# Side-chain changes in a minibinder against a Xanthocytophaga YdcF family protein

The starting design was a 76-residue minibinder that laid a four-stranded sheet against a helix and neighbouring loops of its target, a YdcF family protein from Xanthocytophaga. All structures were modelled, and computation rather than experiment decided whether a change strengthened, weakened or maintained binding.

Target sequence (possibly one domain of the protein): MEGIILILGHTNSMEGILSTIAQDRLQMGITVHQQHSTFAIVCTGGFGEHFNTTQYPHAMYAQQYLVEQGIDASLILNPVLSKNTVEDASLSRSVLEQYKPQMVIVVSSDFHMPRVKYLFTYFQPSQPITFISATSALSKECLQQLTSHEEQALARLKSMYLSENSIFTNFNHPTTDS

Starting binder sequence: MPELIDLKRASSRIYLFMVKLGDEIYYFMLVRLPDGKIKFWYWRERPDGWEPYSYDEEFARFLRRVLRELDEDDDD

Co-folded model of the target and the binder:
Amino acid sequence: MEGIILILGHTNSMEGILSTIAQDRLQMGITVHQQHSTFAIVCTGGFGEHFNTTQYPHAMYAQQYLVEQGIDASLILNPVLSKNTVEDASLSRSVLEQYKPQMVIVVSSDFHMPRVKYLFTYFQPSQPITFISATSALSKECLQQLTSHEEQALARLKSMYLSENSIFTNFNHPTTDS
Amino acid sequence: MPELIDLKRASSRIYLFMVKLGDEIYYFMLVRLPDGKIKFWYWRERPDGWEPYSYDEEFARFLRRVLRELDEDDDD
Repeated sequence: MEGIILILGHTNSMEGILSTIAQDRLQMGITVHQQHSTFAIVCTGGFGEHFNTTQYPHAMYAQQYLVEQGIDASLILNPVLSKNTVEDASLSRSVLEQYKPQMVIVVSSDFHMPRVKYLFTYFQPSQPITFISATSALSKECLQQLTSHEEQALARLKSMYLSENSIFTNFNHPTTDS
Repeated sequence: MPELIDLKRASSRIYLFMVKLGDEIYYFMLVRLPDGKIKFWYWRERPDGWEPYSYDEEFARFLRRVLRELDEDDDD
């Protein structure tokens, strides 16, 4: 397999309407796919009280969006039904082990990318990954709130995983090419 | 025996539905292709490496029956 484009999910309404952030990520994924037209696409997102309370997985609405935008349905693989960004990174390992793509592209939002890079590097230490940001069409105030939230969340993750790794393993940390 | 528990027309050529098989719920996305053929995917909430194509022929006959009912509803 030449490659996989992994498009990380966001939220949808109670009616299954994708958030603007989710749509921005999907549009960037489509743009990337136009440059890599043979790549497979994997969407992420299952269920969670704060992002998808409908009867269908979030990734299924994402797949619907891709097909409606003209993506060849045969290139869309089974989704990763993750509950959060940690699971986006951890559960995607089995997909990458199954297909062994030569190139992996991860698409997420510009404001979220620091945490995405950290988690994917932590859970996929030997996988070369190209990270591509979708620019968010949000107000300045909204982006500042999201960026502040992301900085706090990333700091907590680094504290948690750094401490855990230091206690349990004396081996080298997974290599990052950041 | 598979039991259809939800069916939603998401667009002119995309259908979402849920099927109960024993204690498991499977989620389907079905796309009508321009040549009149169909393509579908299915998965369950706990993706533990299950191969998406490894359903049996009885399940396939059930899906064909559901699709026939959809075509009849679209004509109305």

The binder's D6, L16 and M18 gathered around target Y56, while its I14, M29 and V31 lay along the helix bearing Q63, Q64 and V67. On the fourth strand, binder K39, W41 and W43 covered a stretch from target A73 to L81. Each variant was made from the running best, initially this design, and compared with it.

## 1. Y27K

The Y27K variant was predicted to bind worse than the running best and was set aside. On the binder's third strand, Y27 had packed against target F47 and P57. The variant could not be placed reliably on the target, but a flexible, charged lysine was plausibly a poor substitute for a ring beside these nonpolar residues.

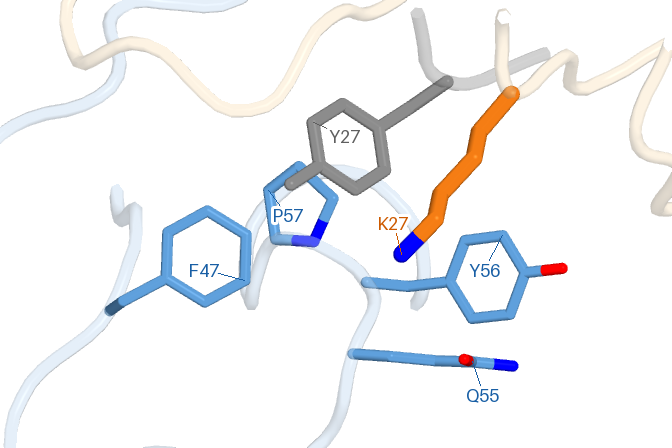
Y27K near target F47, Y56 and P57, with the old side chain in gray, the new one in orange and target residues in blue. Only one of the repeated predictions is pictured each time, with dashes for its possible hydrogen bonds; the text counts only contacts that most of the models share.

## 2. L16F and K39H

The interface with L16F and K39H was likely stronger, and this variant became the running best. On the second strand, F16 kept leucine's packing against target Y56 and M60 and extended it to Y61 and Q64, although the backbone hydrogen bond to Y56 disappeared. On the fourth, H39 retained lysine's contact with target S74, adding packing against A73 and a hydrogen bond to its backbone. Either ring may have contributed by covering more surface.

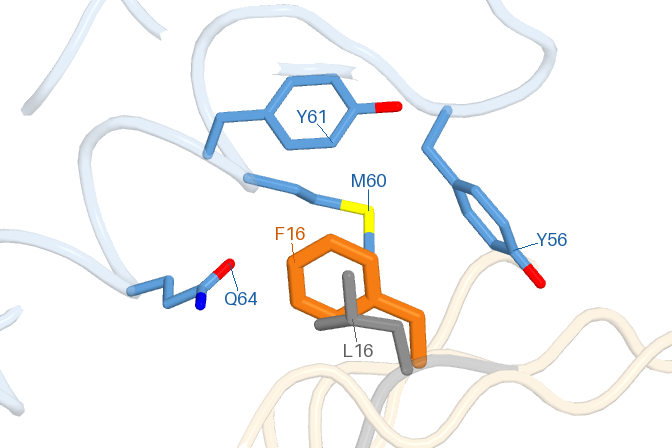
L16F beside target Y56, M60, Y61 and Q64.

## 3. M29Y and W43M

Together, M29Y and W43M probably left the binder holding the target less tightly, and neither was kept. Binder M29 had rested on target Q63 and Q64, and W43 on P57, M60, P79 and L81. No dependable pose emerged. Tyrosine may have crowded the helix, or methionine may have covered the nonpolar patch less well than a ring.

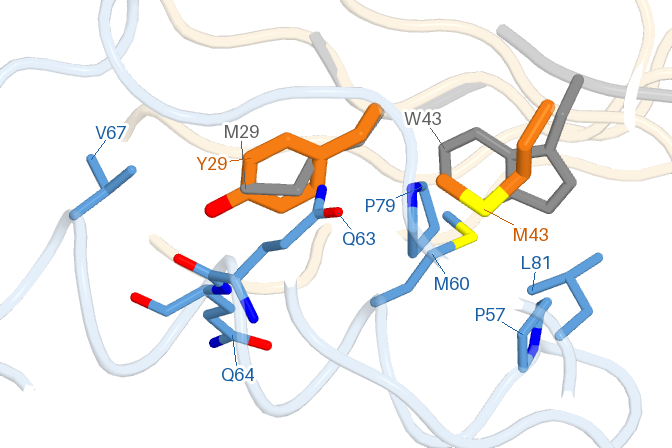
W43M and M29Y amid target P57, M60, Q63, Q64, P79 and L81.

## 4. L7F and F16L

Introduced together, L7F and F16L were a large predicted setback and were discarded. Binder L7, on the first strand, had only grazed target Y56, whereas F16 had packed against Y56, M60, Y61 and Q64. Losing that ring was a plausible cause, but the pose was uncertain and the added bulk at position 7 could also have mattered.

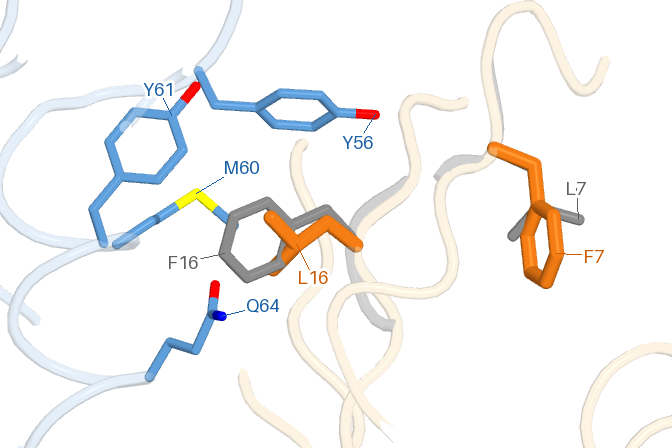
F16L and L7F with target Y56, M60, Y61 and Q64.

## 5. I14V and F16L

With I14V and F16L, predicted binding fell sharply, leaving the running best in place. Binder I14 had lain against target Q64 and V67, next to the surface covered by F16. Shortening both second-strand side chains may have thinned the packing along the helix, though no reliable model was available to confirm this.

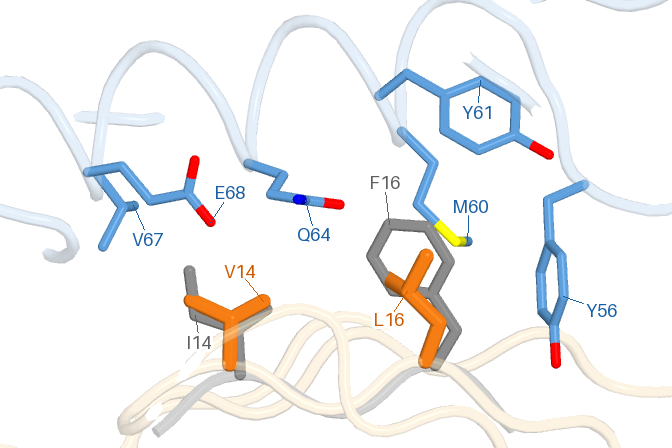
F16L and I14V along target Y56, M60, Y61, Q64 and V67.

## 6. M29T and H39W

The variant carrying M29T and H39W was computed to bind worse and was dropped. Its position on the target was unresolved. Threonine has less reach than binder M29 had used to meet target Q63 and Q64, while tryptophan may have been too bulky where H39 had met A73 and S74.

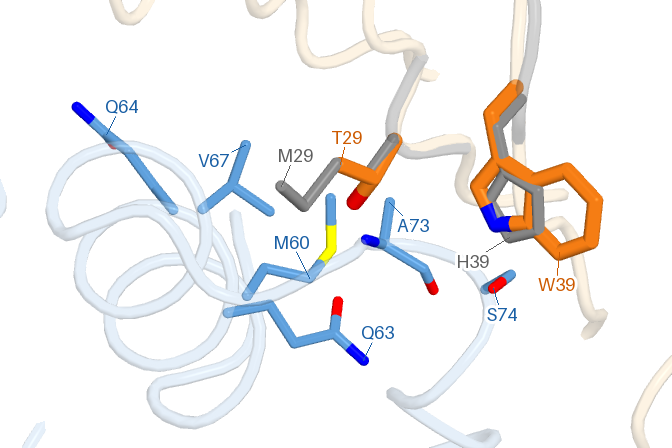
H39W and M29T near target Q63, Q64, A73 and S74.

## 7. I14V and Y42E

The interface with I14V and Y42E was likely weaker, so neither change was retained. Binder V14 still packed against target Q64 and V67, and position 42 on the fourth strand merely brushed target N78 before and after. Binder S11 even gained contact with target E68. These contacts did not explain the decline.

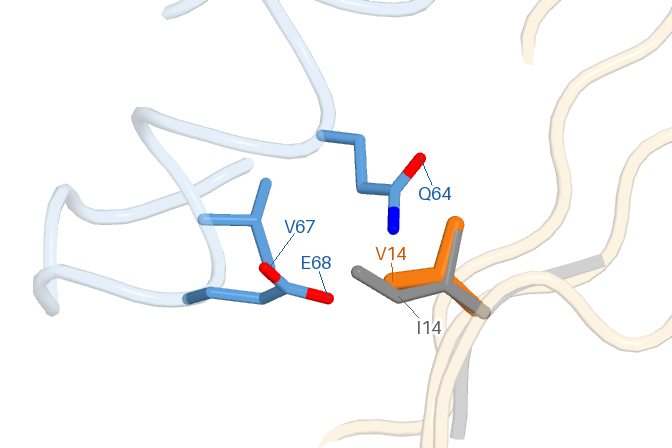
I14V beside target Q64, V67 and E68.

## 8. D6H and F16L

The pairing of D6H and F16L probably loosened binding and was not carried forward. On the first strand, H6 preserved aspartate's hydrogen bonds to target Q55 and Y56 and added packing against both. Binder L16 regained the backbone hydrogen bond to Y56 but lost target Q64, as did the backbone of binder A10. Every variant restoring leucine had now fared worse, which suggested that phenylalanine filled this site better.

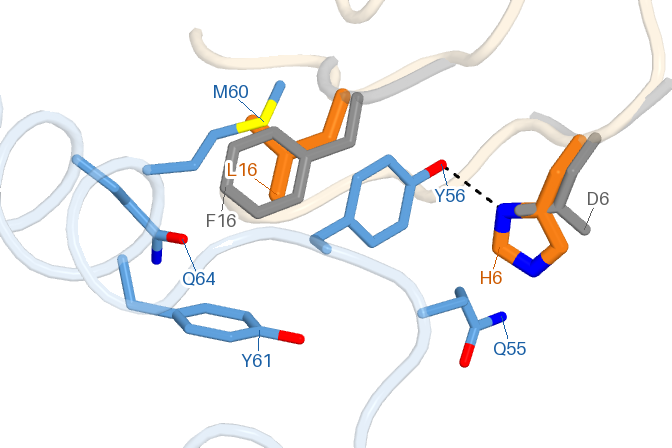
F16L and D6H around target Q55, Y56, M60, Y61 and Q64.

## 9. M18L and M29A

In combination, M18L and M29A were a modelled setback and were rejected. Binder M18, on the second strand, had packed against target Q55 and Y56, and M29 against Q63 and Q64. Both replacements were shorter and may have left gaps, but without a trustworthy pose this remained conjecture.

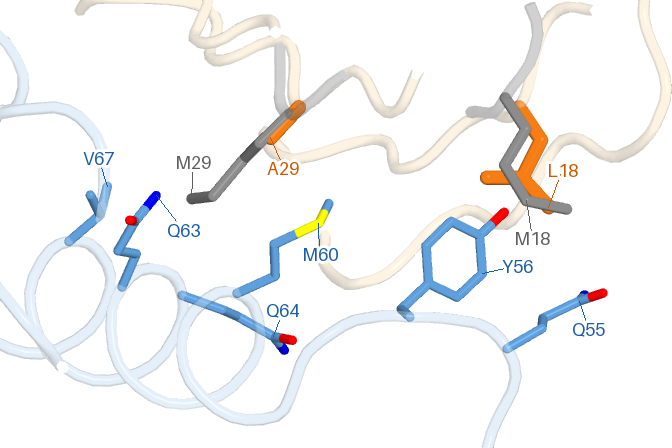
M18L and M29A near target Q55, Y56, Q63 and Q64.

## 10. A10F and Y27F

With A10F and Y27F, predicted binding stayed about level, and the running best stood. On the first strand, F10 exchanged alanine's backbone hydrogen bond to target Q64 for packing against Y61 and Q64. Binder F27 kept target Y56 but lost F47 and P57. A gain and a loss may have cancelled, or both changes may have mattered little.

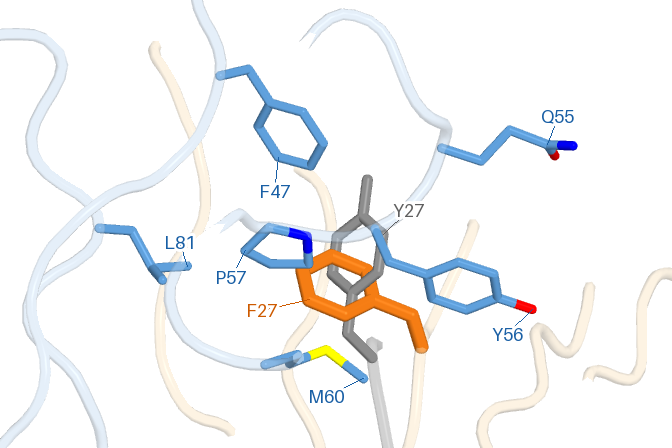
Y27F beside target F47, Y56 and P57.

## 11. V31A and H39Y

The V31A and H39Y variant was predicted to bind about as well as the running best and did not replace it. On the third strand, A31 kept little of valine's contact with target V67. Binder Y39 still packed against target A73 and S74 but lacked histidine's hydrogen bond, suggesting that this bond was dispensable.

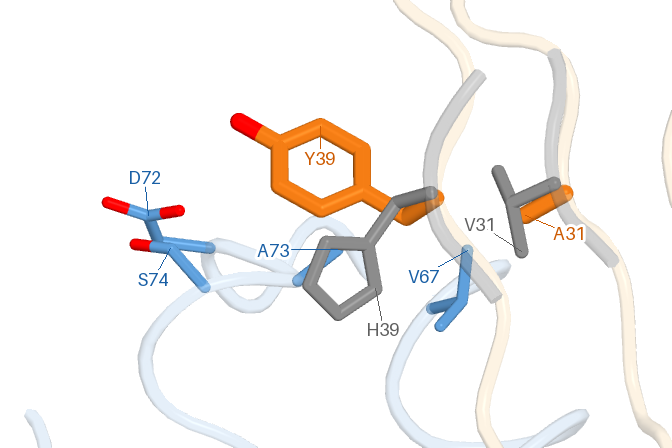
H39Y and V31A near target V67, A73 and S74.

## 12. F16D and M29I

The interface with F16D and M29I was likely far weaker, and the pair was discarded. No convincing pose was found. Aspartate put a charge where binder F16 had packed among target Y56, M60 and Y61, a site where shedding water would presumably be costly. Branched isoleucine may also have fitted Q63 and Q64 less well than methionine.

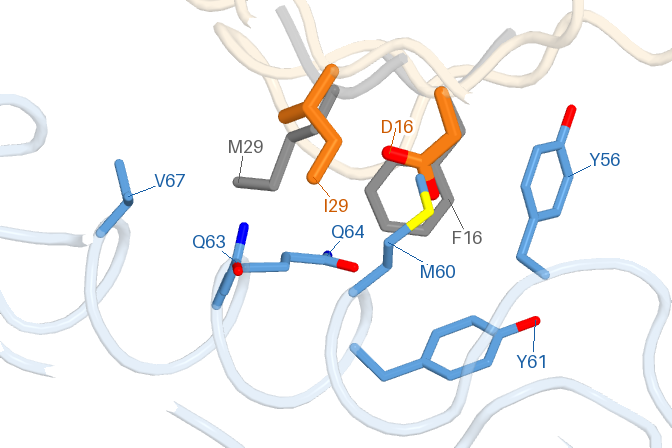
F16D and M29I, laid onto the earlier design's pose, with target Y56, M60, Y61, Q63 and Q64.

## 13. D6V and M29S

Together, D6V and M29S probably left the binder attached much less tightly, and both were abandoned. Valine's side chain could not reproduce the hydrogen bonds from binder D6 to target Q55 and Y56, and serine offered little of methionine's packing surface for Q63 and Q64. The pose was too uncertain to show which loss mattered more.

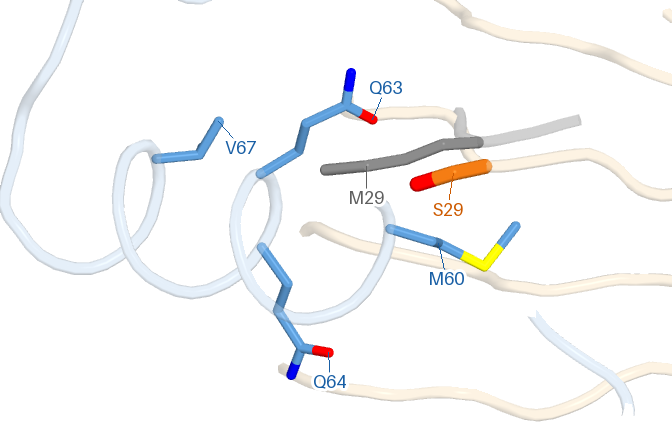
M29S facing target M60, Q63, Q64 and V67.

## 14. F17Y

Introduced alone, F17Y was a predicted setback and was not kept. This second-strand position made only glancing contact with target Y56 in either form, and binder R13 gained a hydrogen bond to the backbone of target V67. The contacts offered no explanation for the loss.

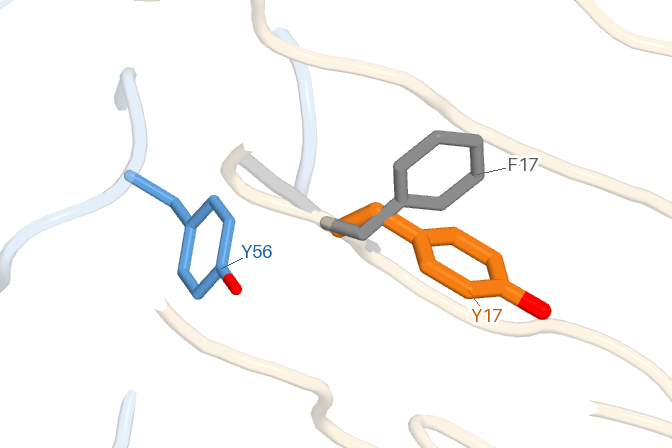
F17Y near target Y56.

## 15. D6H and W43F

With D6H and W43F, predicted binding rose greatly, giving a new running best. Binder H6 again added packing to the hydrogen bonds with target Q55 and Y56. Binder F43 kept target M60, P79 and L81 while trading P57 for N78, so the smaller ring may have settled better into this patch. Neither change was tested alone, and the credit could not be divided.

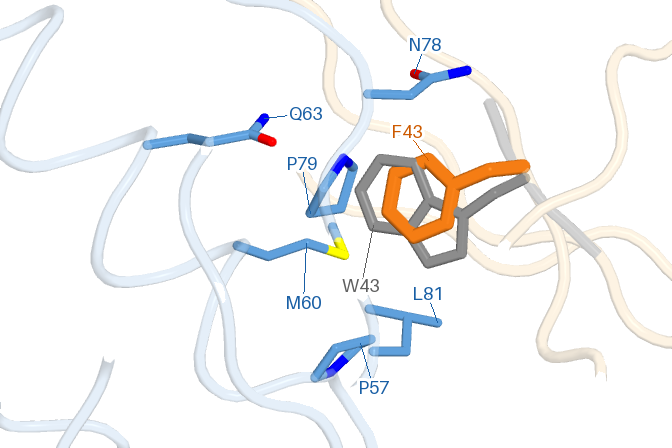
W43F among target P57, M60, N78, P79 and L81.

## 16. M29Q

The M29Q variant was computed to bind worse and was set aside. Binder Q29 formed hydrogen bonds to target Q63 and the backbone of M60, and packed against M60, but gave up methionine's packing on Q63 and Q64. Binder Y27 also lost contact with target M60. The new bonds apparently did not repay the cost of replacing a nonpolar side chain with an amide.

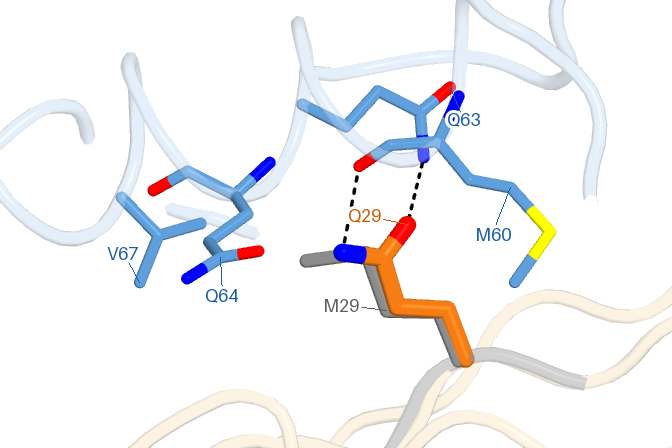
M29Q against target M60, Q63 and Q64.

## 17. V31Y

The interface with V31Y was likely stronger, and the change was adopted. Binder Y31 kept valine's contact with target V67 and extended to A73. Farther away, binder loop residues W50 and P52 gained packing against target V95 and Q98, respectively. The benefit may have come from the ring's longer reach, these additional contacts, or both.

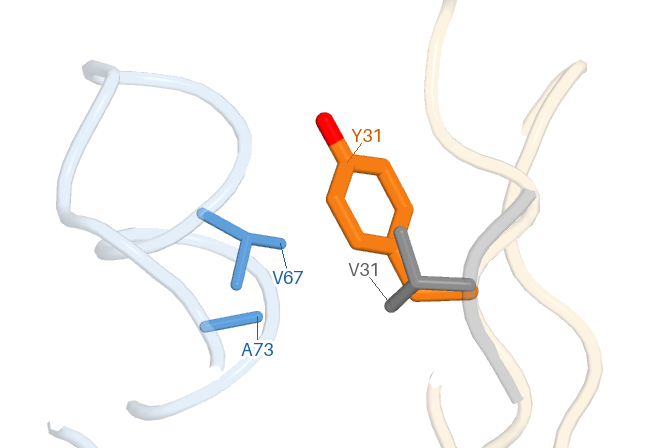
V31Y beside target V67 and A73.

## The resulting design

The best design overall carried D6H, L16F, V31Y, K39H and W43F. Its interface was modelled with confidence, and it was predicted to bind far better than the starting design.

Final binder sequence: MPELIHLKRASSRIYFFMVKLGDEIYYFMLYRLPDGKIHFWYFRERPDGWEPYSYDEEFARFLRRVLRELDEDDDD

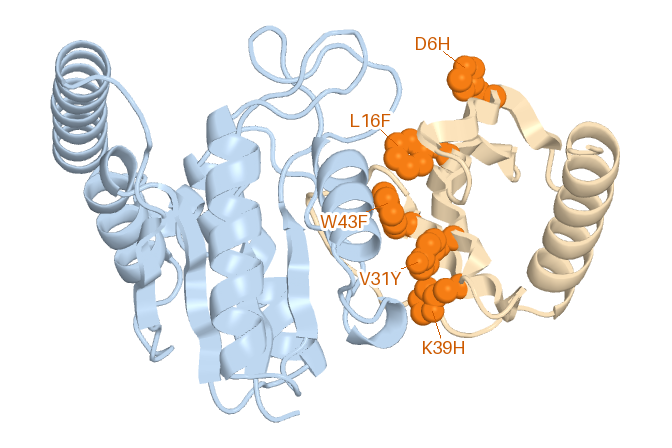
The final complex, with the target in pale blue, the binder in pale orange and side chains differing from the start as orange spheres.

## What the target wants from a binder

The predictions favored broad, largely aromatic packing across the target's helix and adjoining loops. Around target Y56, they favored phenylalanine at binder position 16, also covering M60 and Y61, and a side chain capable of hydrogen bonding at position 6, preferably histidine in the company of F43. That phenylalanine covered target M60, P79 and L81, while an aromatic residue at position 27 suited the neighbouring F47 and P57 patch.

Along the helix, the models favored isoleucine at binder position 14, methionine at 29 against target Q63 and Q64, and tyrosine at 31 spanning V67 and A73. Histidine or tyrosine appeared acceptable at 39. Binder W41 and W50 also contributed contacts but were never varied.

The predictions argued against charge at binder positions 16 and 27, shrinking F16, and replacing M29, although most of this evidence came from paired changes. Extra hydrogen bonds did not necessarily compensate for lost packing, and even positions with little target contact, such as 17, were not safe to alter.